The target is a JAB domain-containing protein: MSEEEIELFNRIKSSGGPGRNRGNIIGFYPSDEFLRTLTIEYKAEFASIFTMGINTHYLWVGTIDSILLPATLNDNHEILIKHTHPKGTPQPSHFDINWLIQAQENGSPQIKSMILPIGIDRISFDINTPCI

The starting binder is a nanobody: QVQLVESGGGSVQAGGSLRLSCAASGSLLSNYGVAWFRQAPGKGREGVAVIDYVIAYADAVKGRFTISQDNAKNTLYLQMNSLKPEDTAMYYCAAADEWFPDDGRISRALFDYWGQGTQVTVSS

Predicted structure:
């Protein structure tokens, strides 16, 4: 992990954890290793989100089974870069697929996203990927 | 490691069309950011089009070129319509472990894997 990632990890720990269903603006693009580390530590889904137009990165946290992701903020499209699956499930959920469909219906240019299943290498999905 | 091989280059008159192909092996293109770059004689290599989380184009080719990907064939395409003499260049397929839409620019520094190139020549 980078120095920025170590600093943020320690800040989250000092704050008693990352919260739930919450996004935090961060000053860097988080690595797969960082998201996997948070996921193992806190047993929750974590997402890297990028806000187009203002070029801002968010770290979003959900629960063990789900994450509530914003589609747009302030007329900017949110790009779901990647999100973790704490239980190691390699398939997108119905929520993952529906999020991407709704983003596209709202005019988002996003065509695919990434899953980081714990214990397995990253796997891409699009609106046509079979879900569970 | 992904290996990339371009094909489909050739000579065409201005106003014509060409379709470039980039066959990938060793890894699945769907897990990479994938792009076309081009280099005219005496110039630097510049980004033309990219597919990753989003699709983006260089301004000079918007509306004329279309990037697409066939995951079943593990192949990247560039459909080039309304070709102009200034499109004459060596065209390269490239892949990156990750590309994101920072400012919409297609930076070659993010791409680690490259094909050999295929020549496109557009005559008046």
């Amino acid at each position: 992990m980078s120095e920025e990632e170590i600093e943020l990890f320690n800040r989250i720990k000092s704050s008693g954890g990352p919260g739930r269903n919450r996004g935090n603006i961060i000053g860097f693009y988080p690595s797969d290793e960082f998201l996997r580390t948070l996921t193992i530590e806190y047993k929750a889904e974590f997402a890297s989100i990028f806000t187009m137009g203002i070029n801002t990165h968010y770290l979003w946290v959900g629960t063990i089974d789900s994450i509530l992701l914003p589609a747009t903020l302030n007329d900017n499209h949110e790009i779901l870069i990647k999100h973790t699956h704490p239980k190691g499930t390699p398939q997108p959920s119905h929520f993952d697929i529906n999020w991407l469909i709704q983003a596209q219906e709202n005019g988002s240019p996003q065509i695919k996203s990434m899953i980081l299943p714990i214990g397995i290498d990253r796997i891409s999905f699009d609106i046509n990927t079979p879900c569970i | 490691q992904v290996q990339l091989v371009e094909s489909g280059g050739g000579s065409v008159q201005a106003g014509g069309s060409l379709r470039l192909s980039c066959a990938a092996s060793g890894s699945l293109l769907s897990n990479y950011g994938v792009a076309w770059f081009r280099q005219a004689p005496g110039k630097g290599r510049e980004g033309v089009a990219v597919i990753d989380y989003v699709i983006a184009y260089a301004d000079a080719v918007k509306g004329r070129f279309t990037i697409s990907q066939d995951n079943a064939k593990n192949t990247l395409y560039l459909q080039m319509n309304s070709l102009k003499p200034e499109d004459t260049a060596m065209y390269y397929c490239a892949a990156a472990d990750e590309w994101f839409p920072d400012d919409g620019r297609i930076s070659r520094a993010l791409f680690d894997y490259w094909g050999q190139g295929t020549q496109v020549t557009v005559s008046s």

The site centres on target strand residues Ile79 to Lys82, Ser113, Met114, Ile123 and Ser124, bordered by loop residues Tyr29, Pro109 to Lys112 and Arg122, and by helical Asp32. The nanobody reaches it with its three binding loops, CDR1, CDR2 and CDR3. Numbering is sequential along each chain and follows no antibody scheme. All structures and effects on binding described here are computed predictions, not laboratory measurements.

The first mutant pairs p.Ser30Lys in CDR1 with p.Asp97Asn in CDR3. The original residues make backbone hydrogen bonds to target Ser124 and Arg122, respectively. It ranks better and becomes the working design. Both bonds persist, and the backbone of binder Lys30 also reaches target Lys112. That bond may help, though neither substitution is tested alone.

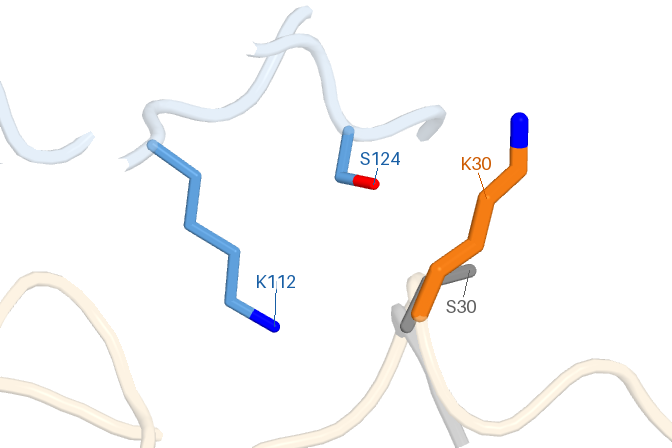
Close-up of p.Ser30Lys with target Lys112 and Ser124; the old side chain is gray, the new one orange and the target residues blue. Each close-up shows one of several predicted models, with close polar atoms joined by dashes; only those that persist from model to model count as bonds in the text.

Next come p.Lys30Glu, p.Asn31Asp, p.Ile51Tyr and p.Tyr53Leu. Binder Lys30 and Asn31 bond to target Ser124, binder Ile51 grazes the surface, and binder Tyr53, in CDR2, rests on target Ile79, Ile81 and Ser113. The combination is predicted to diminish binding. New packing appears on target Ile111 and Met114, but probably cannot offset the hydrogen bonds lost with target Ser124 and Ile81.

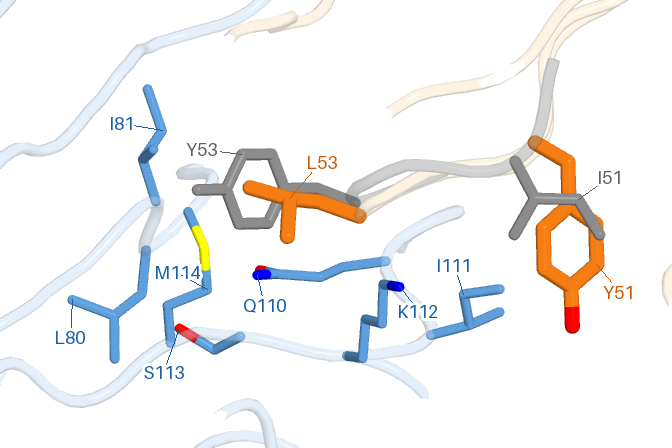
Substitutions p.Tyr53Leu and p.Ile51Tyr beside target Ile81, Ile111 and Met114.

Another mutant combines p.Tyr32Asp, p.Asp52Gly, p.Asn97Leu and p.Phe100Lys. Beforehand, binder Tyr32 and Asn97 make backbone bonds to target Lys112 and Arg122, respectively, binder Asp52 has little contact, and binder Phe100 lies against target Tyr29. This set ranks better and is carried forward. Target Arg122 now forms a salt bridge with binder Asp32 instead of binder Glu98 and packs against binder Leu97, while binder Leu29 engages target Ile123 and Ser124. Arginine has a charged tip on a hydrocarbon stem, so an acid and a leucine plausibly suit it together.

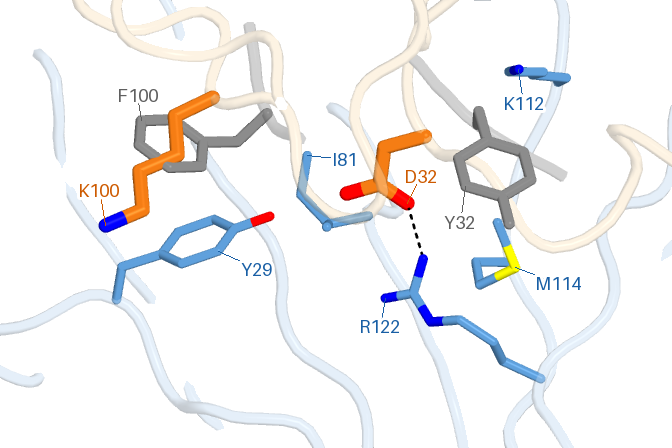
Substitutions p.Tyr32Asp and p.Phe100Lys with target Tyr29, Lys112 and Arg122.

The substitutions p.Asp32Phe and p.Tyr53Phe alter that salt-bridging acid and the ring lying on target Ile81 and Ser113. Predicted binding diminishes sharply. Binder Phe53 still packs, but the salt bridge disappears, the pose shifts, and binder Leu29 loses its hold. The acid may help position the whole of CDR1.

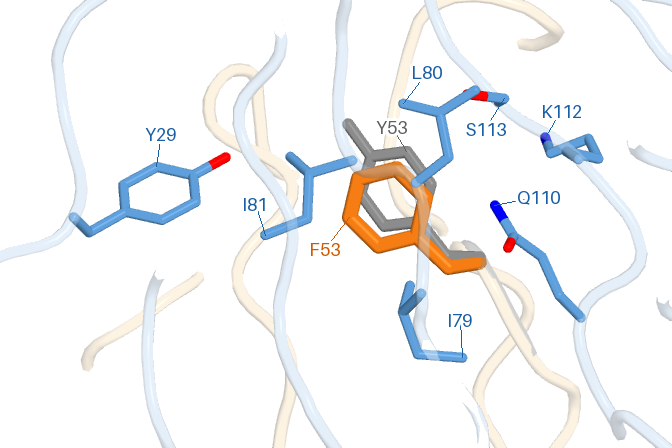
Substitution p.Tyr53Phe among target Ile79, Ile81 and Ser113.

In CDR3, p.Lys100Arg and p.Asp102Asn replace residues resting on target Tyr29 and Phe50, respectively. The ranking is essentially unchanged, and the working design stays. Binder Arg100 keeps the tyrosine contact, while binder Asn102 only brushes the target. This edge of the interface seems to tolerate conservative changes.

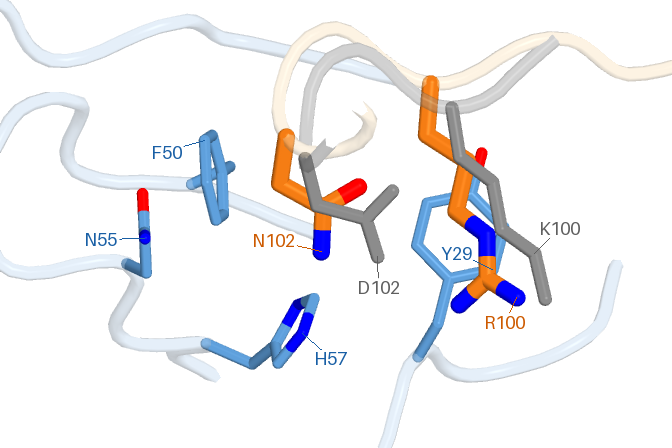
Substitutions p.Asp102Asn and p.Lys100Arg near target Tyr29, Phe50 and Asn55.

In CDR2, p.Gly52Trp and p.Val54Phe change a glycine that skims target Ile111 and Lys112 and a valine that contacts target Pro109. The mutant ranks far worse. Binder Phe54 adds contact with target Met52, but the tryptophan gains nothing, and CDR1 loses contacts with target Lys112, Arg122 and Ile123. Extra bulk here may unseat the neighbouring loop.

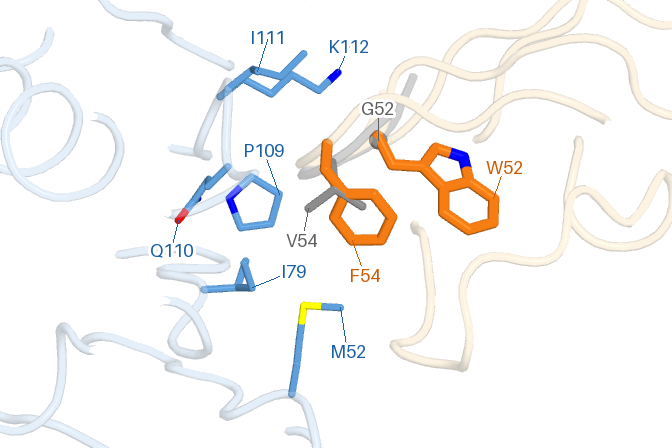
Substitutions p.Val54Phe and p.Gly52Trp with target Met52, Pro109 and Ile111.

The following mutant carries p.Leu29Tyr, p.Lys30Phe, p.Asn31Trp and p.Tyr53Leu. In that order, the old residues touch target Ile123 and Ser124; Asp121 and Arg122; Lys112; and Ile81, Ile111 and Ser113. It is predicted to diminish binding greatly. Binder position 29 gives up its hydrogen bonds, and binder Phe30 finds no steady partner where lysine had a salt bridge. The large rings probably fit poorly along this target strand.

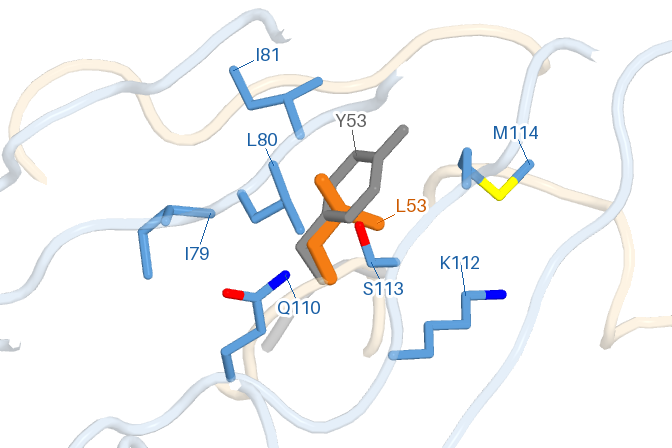
Substitution p.Tyr53Leu beside target Ile79, Ile81 and Lys112.

With p.Asn31Leu and p.Tyr53Gly, the affected contacts are a backbone bond to target Lys112 and the ring's packing on target Ile81 and Ser113. The result ranks far worse. Backbone bonds survive at both positions, but glycine has no side chain to cover the hydrophobic isoleucine, which is the likeliest cost.

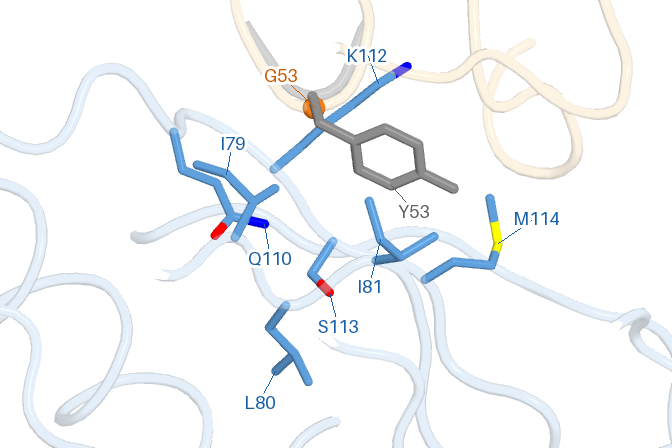
Substitution p.Tyr53Gly with target Ile81, Lys112 and Ser113.

The pair p.Asn31Asp and p.Leu97Tyr replaces the asparagine bonded to target Lys112 and the leucine lying along target Arg122. It ranks worse. Binder Asp31 forms a salt bridge with that arginine, but binder Tyr97 makes no stable contact and binder Leu29 leaves target Ile123. A new charge pair apparently need not repay lost packing.

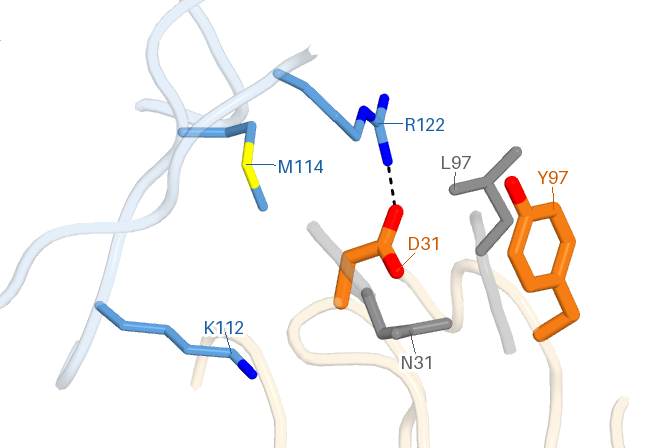
Substitutions p.Asn31Asp and p.Leu97Tyr near target Lys112, Met114 and Arg122.

Next, p.Lys30Ser and p.Tyr53Phe change the lysine paired with target Asp121 and the tyrosine on target Ile81. Binding is predicted to diminish steeply. Binder Phe53 packs broadly, while binder Ser30 loses both the salt bridge and the backbone bond to target Arg122. Those losses or the missing tyrosine hydroxyl could be responsible.

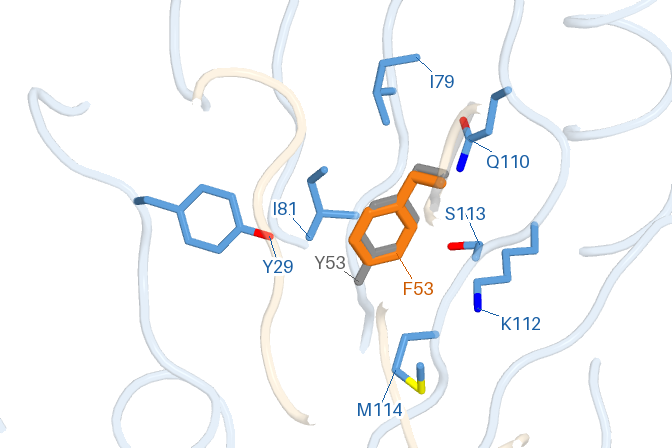
Substitution p.Tyr53Phe against target Ile81, Lys112, Ser113 and Met114.

The substitutions p.Asn31Phe and p.Pro101Glu act on the asparagine bonded to target Lys112 and a proline resting on target Phe50 and Ile81. Together they are predicted to boost binding, and both enter the working design. Binder Phe31 keeps the backbone bond, and binder Glu101 hardly meets the target. The benefit may be indirect: binder Tyr53 spreads onto target Lys112 and Met114, and binder Glu98 bonds to the backbone of target Asp32.

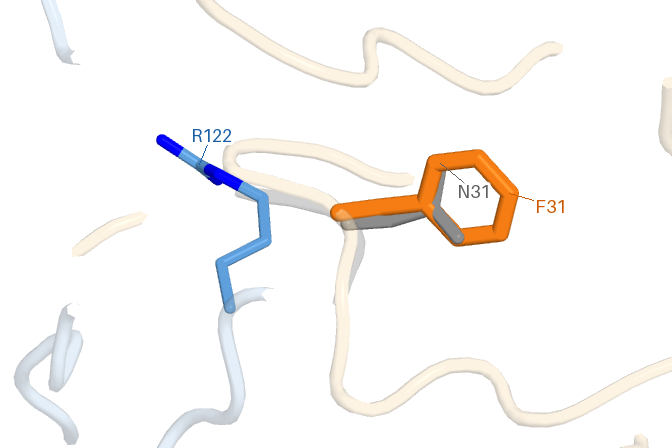
Substitution p.Asn31Phe beside target Arg122.

A further mutant has p.Phe31Tyr, p.Tyr53Glu, p.Leu97Lys and p.Glu98Gln. The outgoing residues respectively bond to target Lys112, cover the patch around target Ile81, bond to target Arg122 and form a salt bridge with target Lys82. It ranks far worse. Binder Gln98 loses the bridge, and binder Glu53 sits against target Ile79 and Ile81, probably an unfavourable setting for a charge.

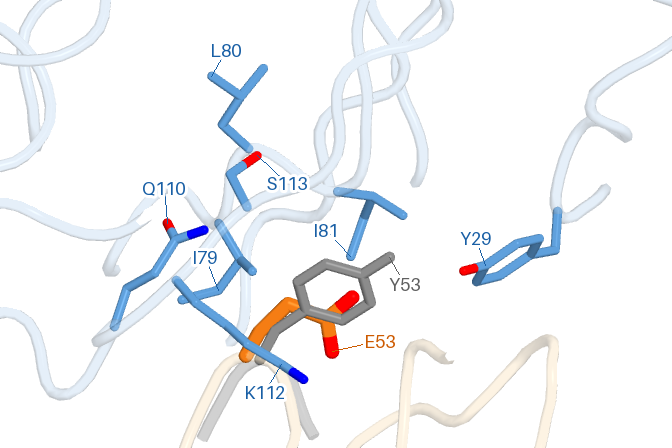
Substitution p.Tyr53Glu with target Ile79, Ile81 and Ser113.

In CDR1, p.Leu29Ser and p.Phe31Glu replace the leucine holding target Ile123 and Ser124 and the phenylalanine bonded to target Lys112. Predicted binding is greatly diminished. Binder Glu31 retains its bond, but binder Ser29 loses the packing and the backbone-to-backbone pairing. Small, polar serine is likely a poor partner for isoleucine.

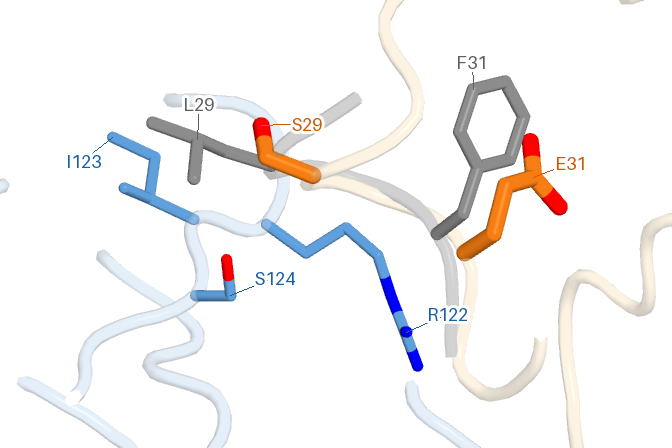
Substitutions p.Leu29Ser and p.Phe31Glu along target Arg122, Ile123 and Ser124.

With p.Tyr53Lys and p.Glu98Asn, the changes fall on the ring spanning target Ile81 and Met114 and the acid paired with target Lys82. This mutant ranks worse. Binder Lys53 touches target Ile79 and Ile81 but not Met114, and binder Asn98 makes no salt bridge. Either loss could matter.

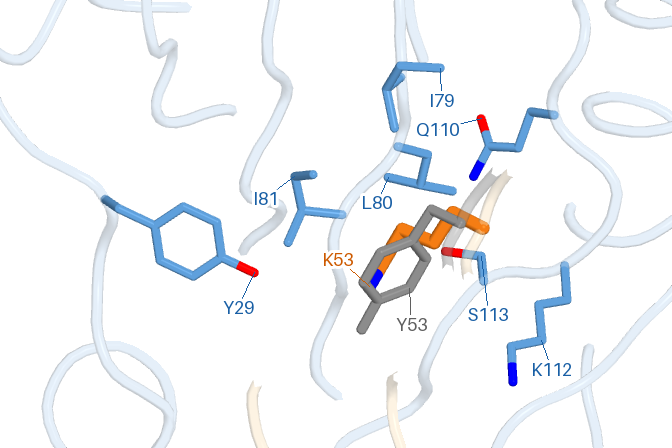
Substitution p.Tyr53Lys near target Ile79, Ile81 and Lys112.

Then come p.Phe31Leu, p.Asp32Tyr, p.Asp102Pro and p.Ile106Leu. Binder Phe31 and Asp32 bond to target Lys112, the acid also pairs with target Arg122, and the other two have little or no contact. The set is predicted to diminish binding. Binder Tyr32 packs against target Met114 and Arg122, and binder Pro102 against target Phe50, yet this seems insufficient to replace the salt bridge.

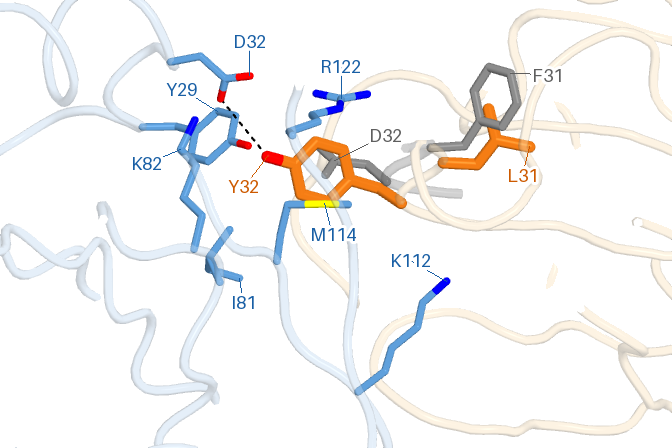
Substitutions p.Asp32Tyr and p.Phe31Leu with the target's own Asp32, Met114 and Arg122.

Another set comprises p.Asp32Lys, p.Gly52Glu, p.Leu97Ala and p.Glu101Trp. Binder Asp32 and Leu97 engage target Arg122, while the other two only graze the surface. The mutant ranks far worse. Its placement is too uncertain for contacts to be read, so repulsion between the new lysine and that arginine remains conjecture.

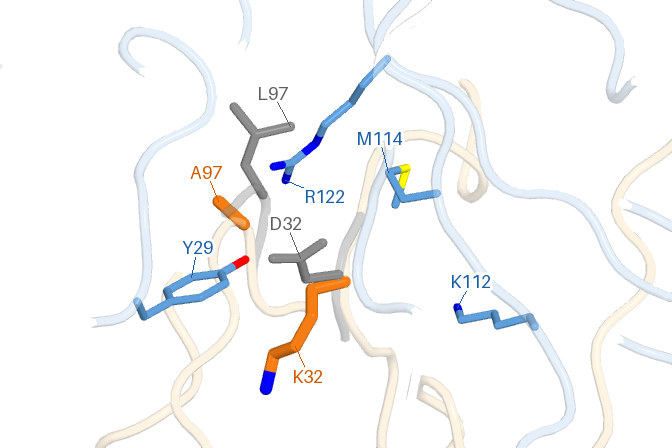
Substitutions p.Asp32Lys and p.Leu97Ala with target Lys112, Met114 and Arg122.

The pair p.Gly33Tyr and p.Glu101Asp changes residues in faint contact with target Lys112 and Tyr29, respectively. It ranks worse. Binder Tyr33 adds no real contact, while binder Asp101 gains a hydrogen bond to target His57. The contacts do not explain this result.

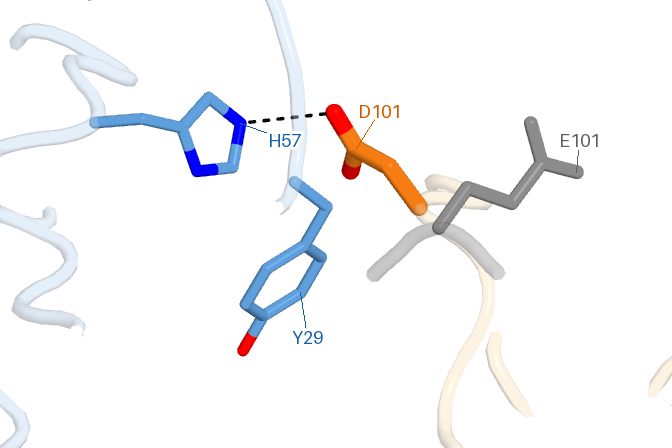
Substitution p.Glu101Asp near target Tyr29 and His57.

The substitutions p.Leu29Ser, p.Asp32Trp, p.Glu98Asn and p.Asp102Phe replace the partners of target Ile123, Arg122 and Lys82, plus an acid that brushes target Tyr29. They are predicted to diminish binding severely. Binder Trp32 settles on target Ile81, Ser113 and Met114, while binder Tyr53 leaves that isoleucine. Losing the leucine's packing along with the salt bridges probably outweighs the new aromatic contact.

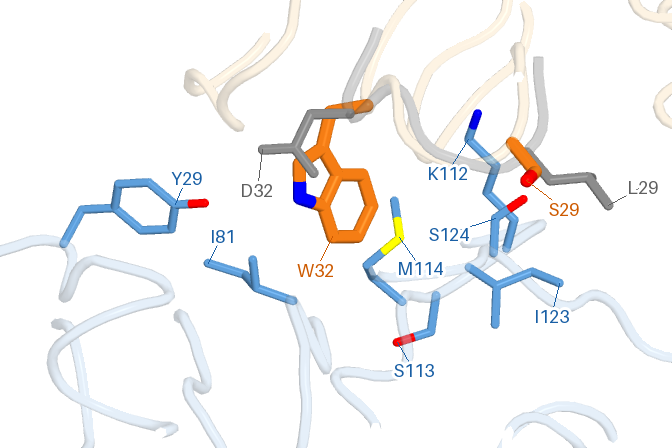
Substitutions p.Asp32Trp and p.Leu29Ser with target Ile81, Met114, Ile123 and Ser124.

The best design overall carries p.Ser30Lys, p.Asn31Phe, p.Tyr32Asp, p.Asp52Gly, p.Asp97Leu, p.Phe100Lys and p.Pro101Glu. It ranks far better than the start, and its interface is confidently predicted.

Its sequence is: QVQLVESGGGSVQAGGSLRLSCAASGSLLKFDGVAWFRQAPGKGREGVAVIGYVIAYADAVKGRFTISQDNAKNTLYLQMNSLKPEDTAMYYCAAALEWKEDDGRISRALFDYWGQGTQVTVSS

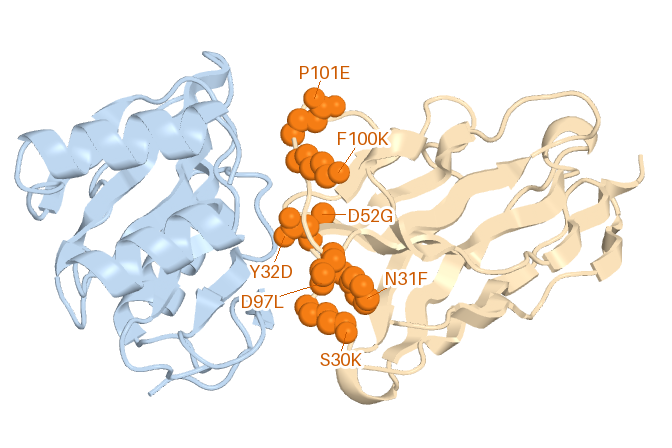
The whole final complex, with the target pale blue, the binder pale orange and side chains that differ from the start as orange spheres.

Against this target, the predictions favor a CDR1 whose backbone bonds to target Lys112, Arg122 and Ser124. Within it, they favor a hydrophobic leucine at binder position 29 against target Ile123, lysine at 30 alongside target Arg122, and a short acid at 32 to pair with that arginine. In CDR2 they favor binder Tyr53 over target Ile81, Ser113 and Met114, with binder Val54 and Ile55 on target Pro109 and Ile111. In CDR3 they favor binder Leu97 near target Arg122 and binder Glu98 opposite target Lys82. Binder Phe31 and Glu101 are favored as a pair, with no clear side-chain role.

The predictions disfavor bulk at binder positions 52 and 54 together, aromatic or basic residues at 32, and loss of the leucine at 29 or the charge at 98. Every mutant replacing binder Tyr53 ranks worse, even with phenylalanine. Because substitutions always come in groups, these preferences are inferred from recurring patterns, and the clearest is that new contacts elsewhere do not make up for losing these anchors.